# Nanobody design against ribosomal protein L11 methyltransferase

The target was ribosomal protein L11 methyltransferase from Gammaproteobacteria, possibly a single domain of it.

Target sequence: MVANILAGPLRELAPIISTLPRQGGHLGLSGVLATQADSVAQAYQEQFTLDPVAEKEEWCRITGVKK

The site took in helical residues such as Pro9, Leu10, Glu12, Leu13, Ile17 and Leu20, strand residues His26 to Ser30, Trp59 and Arg61, and loop residues including Leu6, Pro21, Arg22, Gly31 and Leu33.

The binder was a 122-residue nanobody, numbered sequentially along the chain instead of by an antibody scheme.

Starting sequence: QVQLQESGGGLVQAGGSLRLSCAASGTTGSINYAGWYRQAPGKERELVAGITSGGGTTYADSVKGRFTISRDNAKNTVYLQMNSLKPEDTAVYYCAVMTMQGGDDVEVNFYWGQGTQVTVSS

Co-folded model of the target and the binder:
């Protein structure tokens, strides 16, 4: 179990954020630390089909489509 | 674009207090979450405290009862009051702000400040 303090608000708010796009709608999460990418992605992978994480230096962007 | 400026860091003796400020500027009309994070040398960045637009707060266990997060929407500023400081609180403290824009497509953006050093001496 990943400690919840490492993923911050994107993991804590995932139940709410995941309800916002309609089926087939797109989600974009920008400004995520690259070290937190997997932990954040885990919080969204149940409800979204996620693209490969796009990283640049210490930052990443996570995108996907609502199932 | 949101730009963040932290202030209020410095050197303080154990048991002392500091108040951190994070002023947000630019397009800030939809700040849904703000938080303070910290990173000590050789460690991962960790959440210290967070606050939602509705006023809900979250604290790391290590700071509960000692730190208080608050926000002033009129000034677009987030504060962290740090009391009873300990040497283990020594770190660079970063402000982070989350904005959301959406309809069928939802864009969530996190913005990070440059950080302010807090050093607690024994």
């Amino acid at each position: 179990m990943v400690a919840n303090i490492l993923a911050g608000p994107l993991r804590e708010l995932a139940p709410i954020i995941s309800t916002l796009p309609r089926q087939g709608g797109h989600l974009g999460l920008s400004g995520v630390l690259a070290t937190q990418a997997d932990s954040v992605a885990q919080a969204y992978q149940e409800q979204f089909t996620l693209d490969p994480v796009a990283e640049k230096e210490e930052w990443c962007r996570i995108t996907g489509v609502k199932k | 674009q949101v730009q963040l400026q932290e202030s209020g860091g410095g050197l303080v003796q154990a048991g002392g207090s500091l108040r951190l400020s994070c002023a947000a500027s630019g397009t800030t009309g939809s700040i849904n979450y703000a938080g303070w994070y910290r990173q000590a040398p050789g460690k991962e960045r960790e959440l210290v405290a967070g606050i939602t637009s509705g006023g809900g707060t979250t604290y790391a266990d290590s700071v509960k009862g000692r730190f208080t997060i608050s926000r002033d929407n009129a000034k677009n500023t987030v504060y962290l009051q740090m009391n009873s400081l300990k040497p283990e609180d020594t770190a660079v403290y970063y402000c982070a702000v989350m904005t959301m824009q959406g309809g069928d497509d939802v864009e969530v953006n996190f913005y990070w400040g440059q950080g302010t050093q807090v050093t607690v001496s024994s």

All structures and binding effects here were computed with a model, and none was measured. Each candidate made one or two swaps in the baseline, the best nanobody so far, and was compared with it. The starting design could not be placed reliably on the target.

1. The first candidate changed threonine 58 to valine in CDR2, a position with no established contacts. The swap was predicted to be harmless but no help. Replacing a hydroxyl with a methyl left the binding mode uncertain.

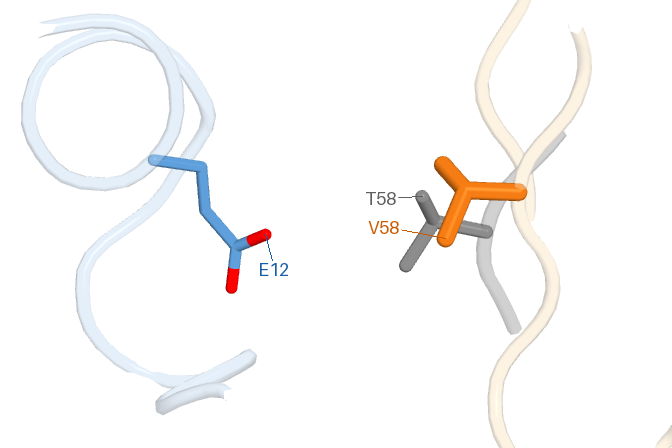
Threonine 58 to valine near the target's Glu12, with the old side chain gray, the new one orange and target residues blue. Each close-up shows one of several predicted models, with close polar atoms joined by dashes; a bond that most other predictions lack is treated as absent in the text.

2. The same unplaced residue was changed again, threonine 58 to asparagine. Predicted binding stayed about level. The polar amide gave no more definite a complex than valine had.

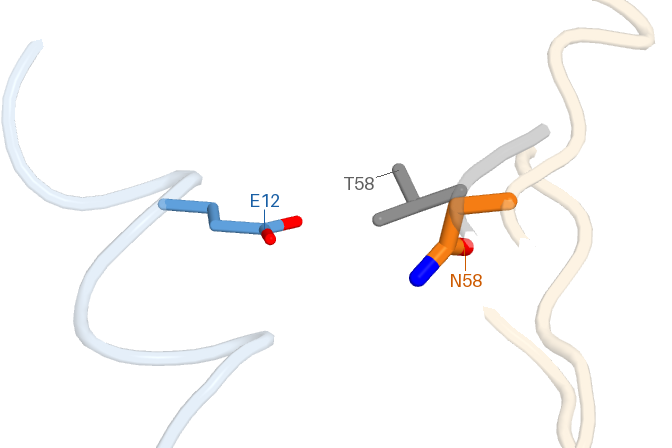
Threonine 58 to asparagine, shown with the target's Glu12.

3. This candidate paired threonine 58 to tryptophan with phenylalanine 110 to leucine in CDR3, neither position having known partners. It was neither a better nor a poorer predicted binder, and its placement remained unresolved.

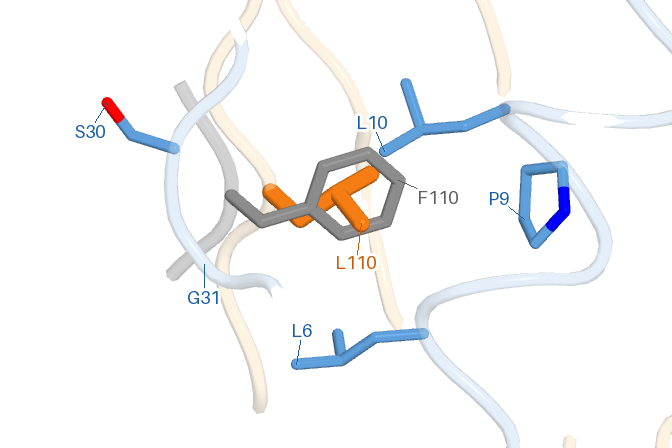
Phenylalanine 110 to leucine, with the target's Leu6, Pro9, Leu10, Ser30 and Gly31.

4. Methionine 98 to tryptophan and phenylalanine 110 to glutamine altered CDR3 residues whose contacts were undefined. Together they were predicted to make little difference. No reliable complex emerged in which to judge either side chain.

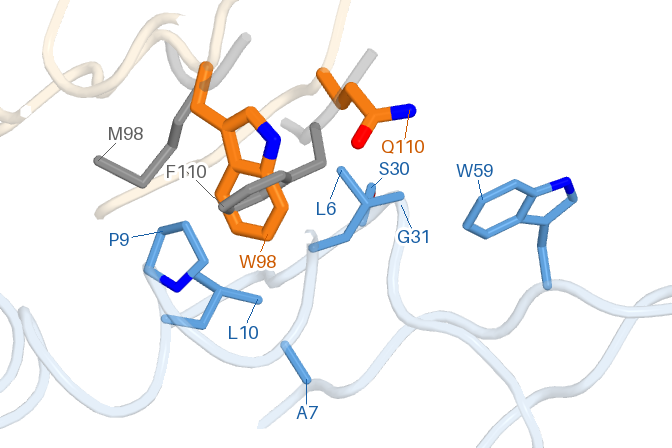
Methionine 98 to tryptophan and phenylalanine 110 to glutamine, with target residues including Pro9, Leu10 and Trp59.

5. Asparagine 109 to aspartate put a negative charge on a CDR3 residue with no assigned partner. The swap was predicted to be neutral, and the nanobody's position was still uncertain.

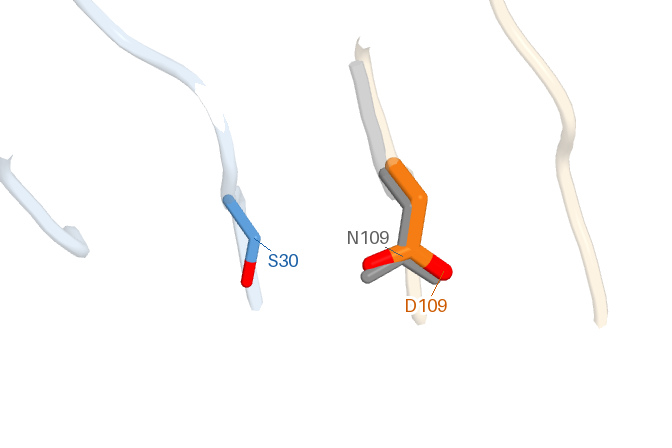
Asparagine 109 to aspartate beside the target's Ser30.

6. Valine 106 to isoleucine slightly enlarged another unplaced CDR3 side chain. The candidate was about as good a predicted binder as the baseline. The extra carbon did not settle the complex.

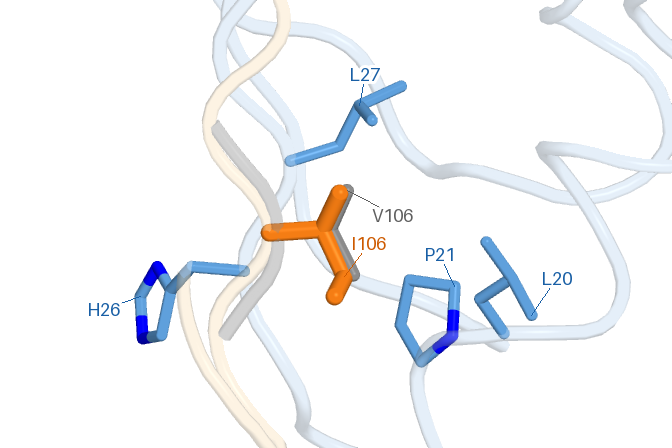
Valine 106 to isoleucine, with the target's Leu20, Pro21, His26 and Leu27.

7. Serine 53 to arginine in CDR2 was combined with asparagine 109 to aspartate, again without known contacts. The pair was predicted to be harmless, though no improvement. The added charges produced no dependable binding mode.

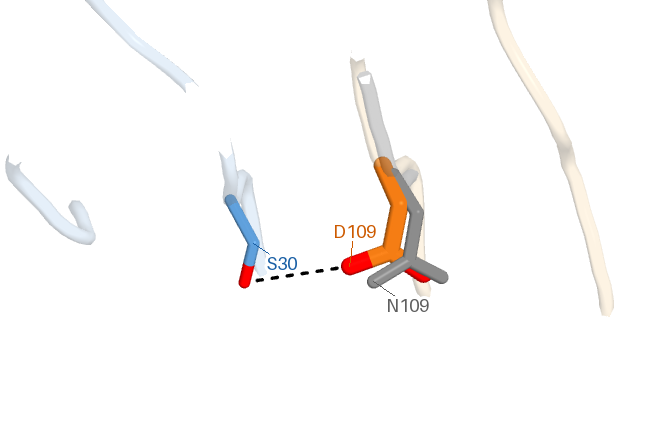
Asparagine 109 to aspartate, shown with the target's Ser30.

8. Valine 108 to tyrosine introduced a large ring into CDR3, where the valine's partners were undefined. This was predicted to be harmful. Neither design had a trustworthy placement, so contacts could not explain the loss, and the starting design remained the baseline.

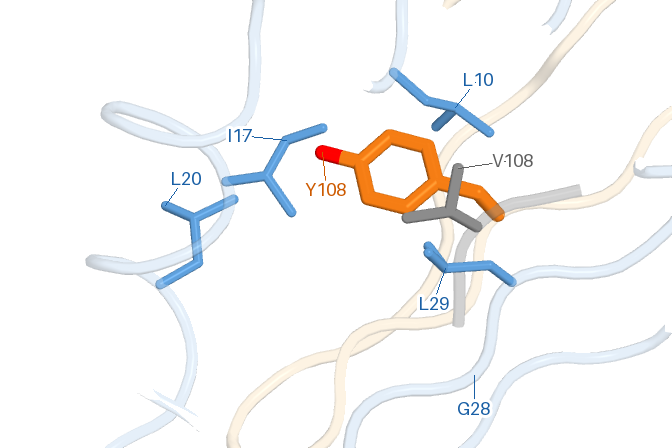
Valine 108 to tyrosine, with the target's Leu10, Ile17, Leu20, Gly28 and Leu29.

9. Tyrosine 33 to lysine in CDR1 came with aspartate 105 to arginine in CDR3; neither old residue had established contacts. The result was a better predicted binder and became the baseline. A defined complex appeared, in which Lys33 formed a salt bridge with the target's Glu12 and lay against Leu13. Arg105 rested on the target's His26, though close to the like charge of Arg61. The salt bridge may have helped fix the orientation, but neither swap could be credited alone.

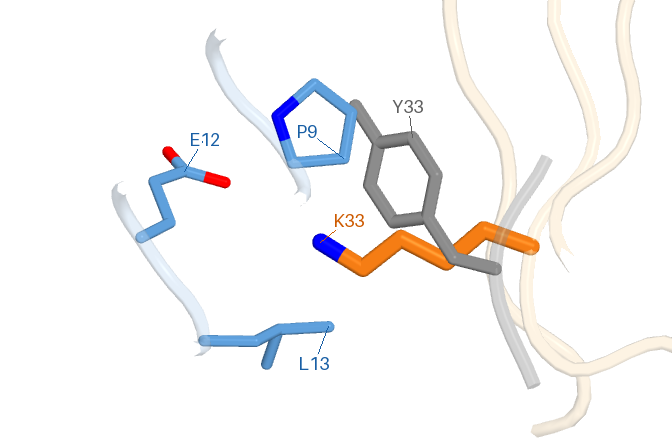
Tyrosine 33 to lysine, with the target's Pro9, Glu12 and Leu13.

10. Phenylalanine 110 to tryptophan enlarged a residue that sat against the target's Pro9, Leu10 and Gly31 and made a backbone hydrogen bond with Ser30. Predicted binding hardly moved, and the swap was dropped. Tryptophan kept the same partners, so the larger ring apparently added nothing useful.

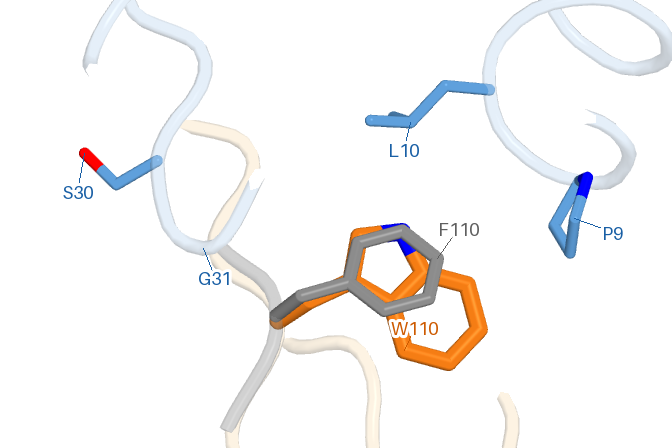
Phenylalanine 110 to tryptophan, with the target's Pro9, Leu10, Ser30 and Gly31.

11. Phenylalanine 110 to leucine removed the ring from that same patch of the target. The swap was predicted to be helpful and was carried forward. Leucine preserved the contacts, while the nanobody's Tyr37 reached the target's Pro9 and its Met100 reached Leu20. A smaller side chain probably let the surfaces settle closer. The same swap had shown no benefit in candidate 3, perhaps because there was then no settled interface to refine.

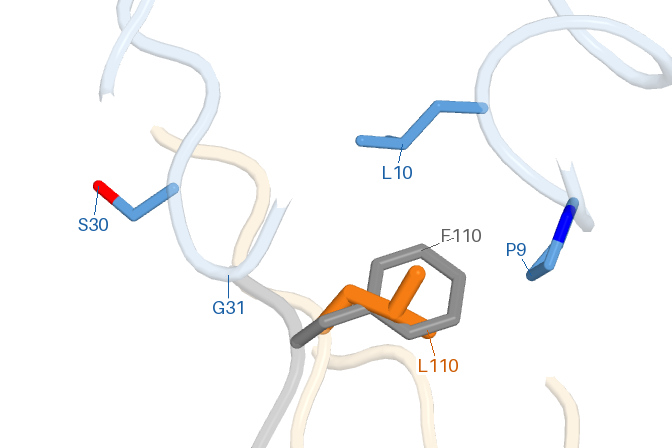
Phenylalanine 110 to leucine, with the target's Pro9, Leu10, Ser30 and Gly31.

12. Valine 108 to phenylalanine replaced a residue nestled against the target's Leu10, Ile17 and Leu29, with backbone hydrogen bonds to Gly28 and Ser30. The candidate was a far poorer predicted binder and was discarded. The complex lost its defined arrangement. With the backbone paired to the target's strand, a ring probably had no room, which would also fit the earlier tyrosine result.

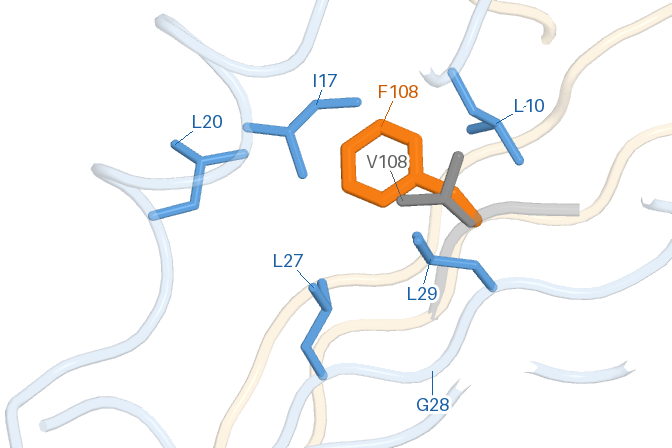
Valine 108 to phenylalanine, with target residues including Leu10, Ile17 and Leu29.

13. Lysine 33 to tryptophan gave up the salt bridge with the target's Glu12. This made a far better predicted binder, which became the baseline. Trp33 lay against the target's Pro9, a contact the nanobody's Tyr37 lost, while Met98 gained the target's Ile17 and Trp112 gained Leu33. A broad ring on proline plausibly offered more than an exposed ion pair. Aromatic character alone was evidently insufficient, since the starting design, in a different background, had tyrosine here.

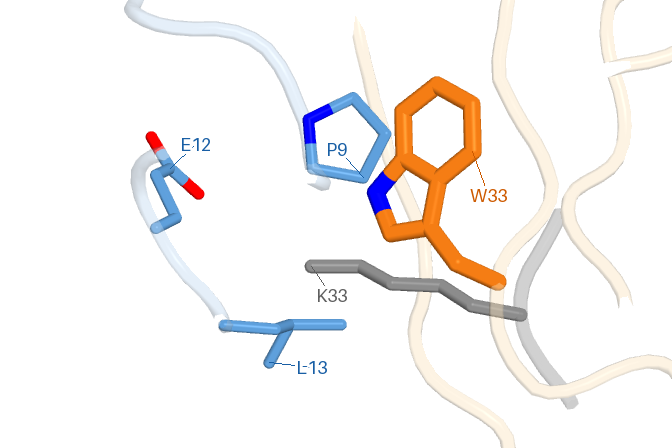
Lysine 33 to tryptophan, with the target's Pro9, Glu12 and Leu13.

14. Methionine 100 to isoleucine was made with asparagine 109 to threonine. The methionine had leaned on the target's Ile17, and the asparagine only grazed Ser30. The pair was predicted to be helpful, and both were kept. Ile100 met the target's Leu20, while Thr109 remained marginal. A stiffer, branched side chain may have suited that hydrophobic surface, although the swaps were not tested separately.

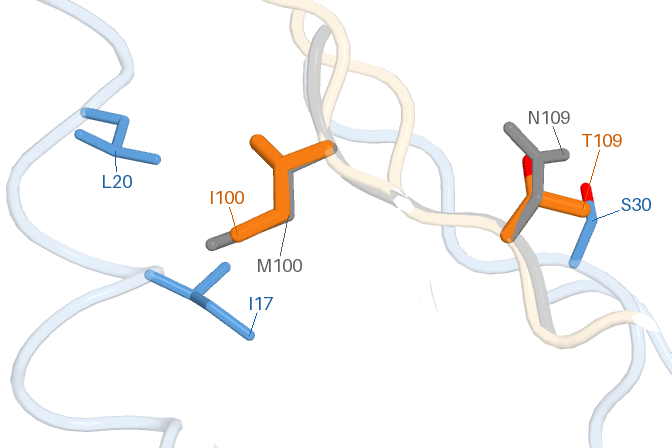
Methionine 100 to isoleucine and asparagine 109 to threonine, with the target's Ile17, Leu20 and Ser30.

15. Tryptophan 33 to aspartate was paired with threonine 58 to asparagine. The tryptophan had covered the target's Pro9, and the threonine had brushed Leu6 and Glu12. A much poorer predicted binder resulted, and the baseline stood. Asp33 only skimmed the target's Leu13, and Asn58 had no lasting contact. The nanobody's Leu47 also lost the target's Leu6, and Met98 lost Pro9 and Ile17. Exchanging a large ring for an acid near the target's Glu12 was the likelier cause, but Asn58 may have contributed.

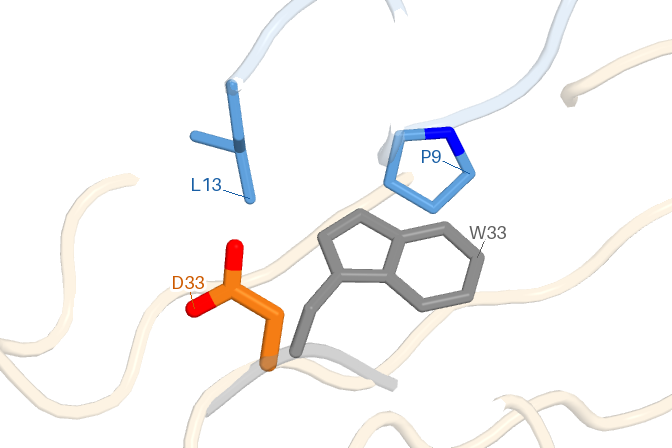
Tryptophan 33 to aspartate, with the target's Pro9 and Leu13.

16. Valine 108 to leucine lengthened the side chain held among the target's Leu10, Ile17 and Leu29. It was predicted to be harmful and was not kept. Leucine retained those partners and the backbone bonds, but its neighbors rearranged. Met98 traded the target's Leu13 and Ile17 for Leu10, Glu107 reached Gly28, and Ile100 lost Leu20. Even one extra carbon seemed to crowd this spot.

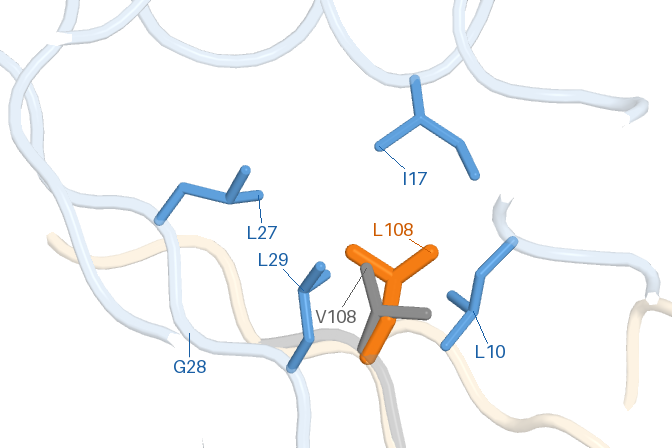
Valine 108 to leucine, with target residues including Leu10, Ile17 and Leu29.

17. Leucine 110 to valine shortened a residue touching the target's Leu10 and Gly31 and backbone-bonded to Ser30. The swap was predicted to be harmless, without a gain, so leucine stayed. Valine made the same contacts, suggesting that either compact hydrophobic side chain sufficed.

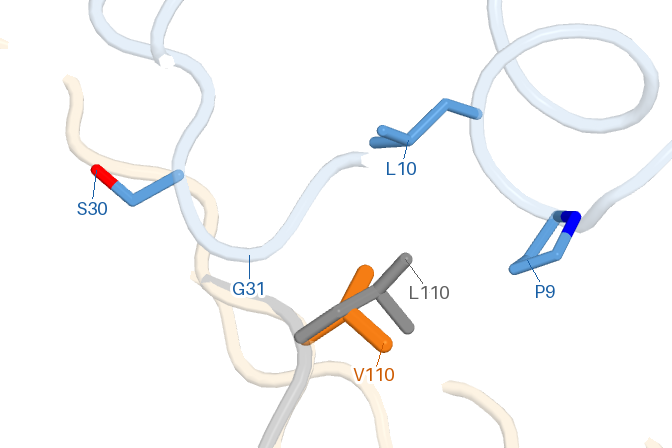
Leucine 110 to valine, with the target's Pro9, Leu10, Ser30 and Gly31.

18. Isoleucine 100 to serine put a small polar group where isoleucine had pressed on the target's Leu20. The change was predicted to be very harmful and was rejected. Serine scarcely reached Leu20, and the nanobody shifted. Trp33 moved from the target's Pro9 to Leu13, and Tyr37 picked up Pro9 and a hydrogen bond to Glu12. Framework residues Arg45 and Leu47 lost the target's Leu33 and Leu6. Hydrophobic bulk here probably anchored the whole orientation.

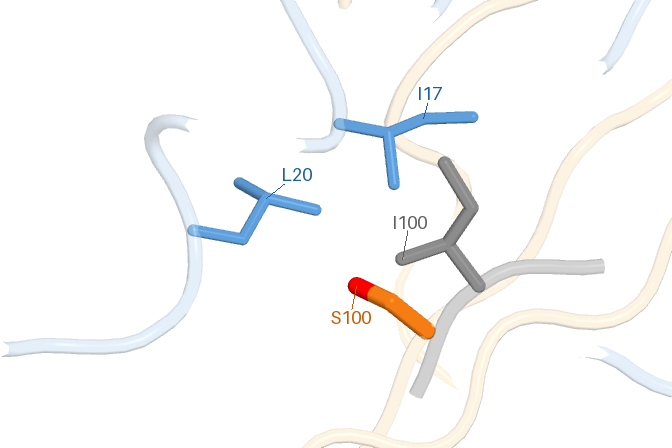
Isoleucine 100 to serine, with the target's Ile17 and Leu20.

19. Tyrosine 59 to threonine trimmed a CDR2 residue that made only glancing contact with the target's Leu6. The candidate was an equally good predicted binder, and the baseline was retained. Threonine touched Leu6 just as lightly, consistent with a peripheral position.

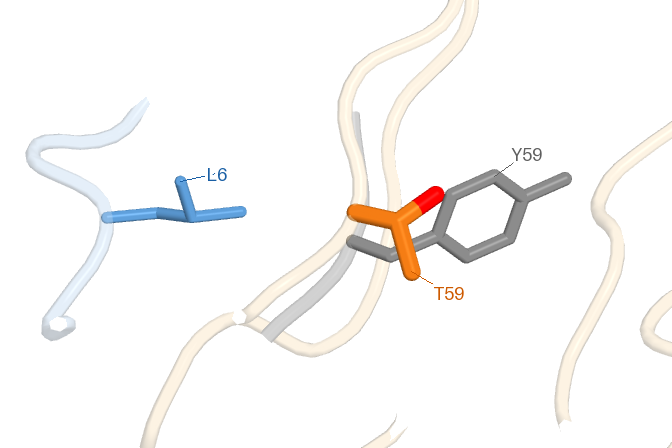
Tyrosine 59 to threonine beside the target's Leu6.

The best design was candidate 14, a far better predicted binder than the start, with a confidently modelled interface. It carried Trp33, Ile100, Arg105, Thr109 and Leu110.

Final sequence: QVQLQESGGGLVQAGGSLRLSCAASGTTGSINWAGWYRQAPGKERELVAGITSGGGTTYADSVKGRFTISRDNAKNTVYLQMNSLKPEDTAVYYCAVMTIQGGDRVEVTLYWGQGTQVTVSS

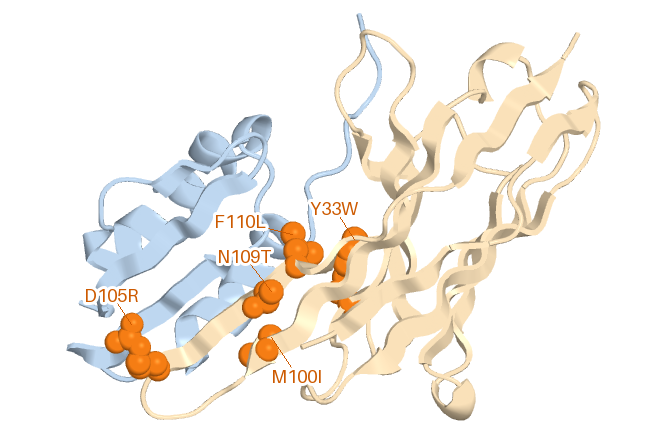
The final complex, with the target pale blue, the nanobody pale orange and side chains that differ from the start as orange spheres.

The predictions favored a CDR3 running along the target's strand, with the backbones of Val106, Val108 and Leu110 hydrogen-bonded to the target's His26, Gly28 and Ser30. Hydrophobic side chains of the right size filled in around it: valine at 108, leucine or valine at 110, and isoleucine at 100 against the target's Leu20. The nanobody's Met98 met the target's Pro9, Leu13 and Ile17, and at position 33 tryptophan on Pro9 was strongly preferred to a lysine salt bridge.

The modelled interface also included salt bridges from the nanobody's Asp104 to the target's Arg22 and from Glu107 to Arg61. Framework Leu47 met the target's Leu6, and Trp112 met Leu33 and Trp59. None of these nanobody residues was varied, and Arg105 was never tested alone.

The predictions argued against anything larger than valine at 108, a small polar residue at 100, rings at 110 and, less certainly, an acid at 33. Swaps at the peripheral positions 58 and 59 offered no predicted gain.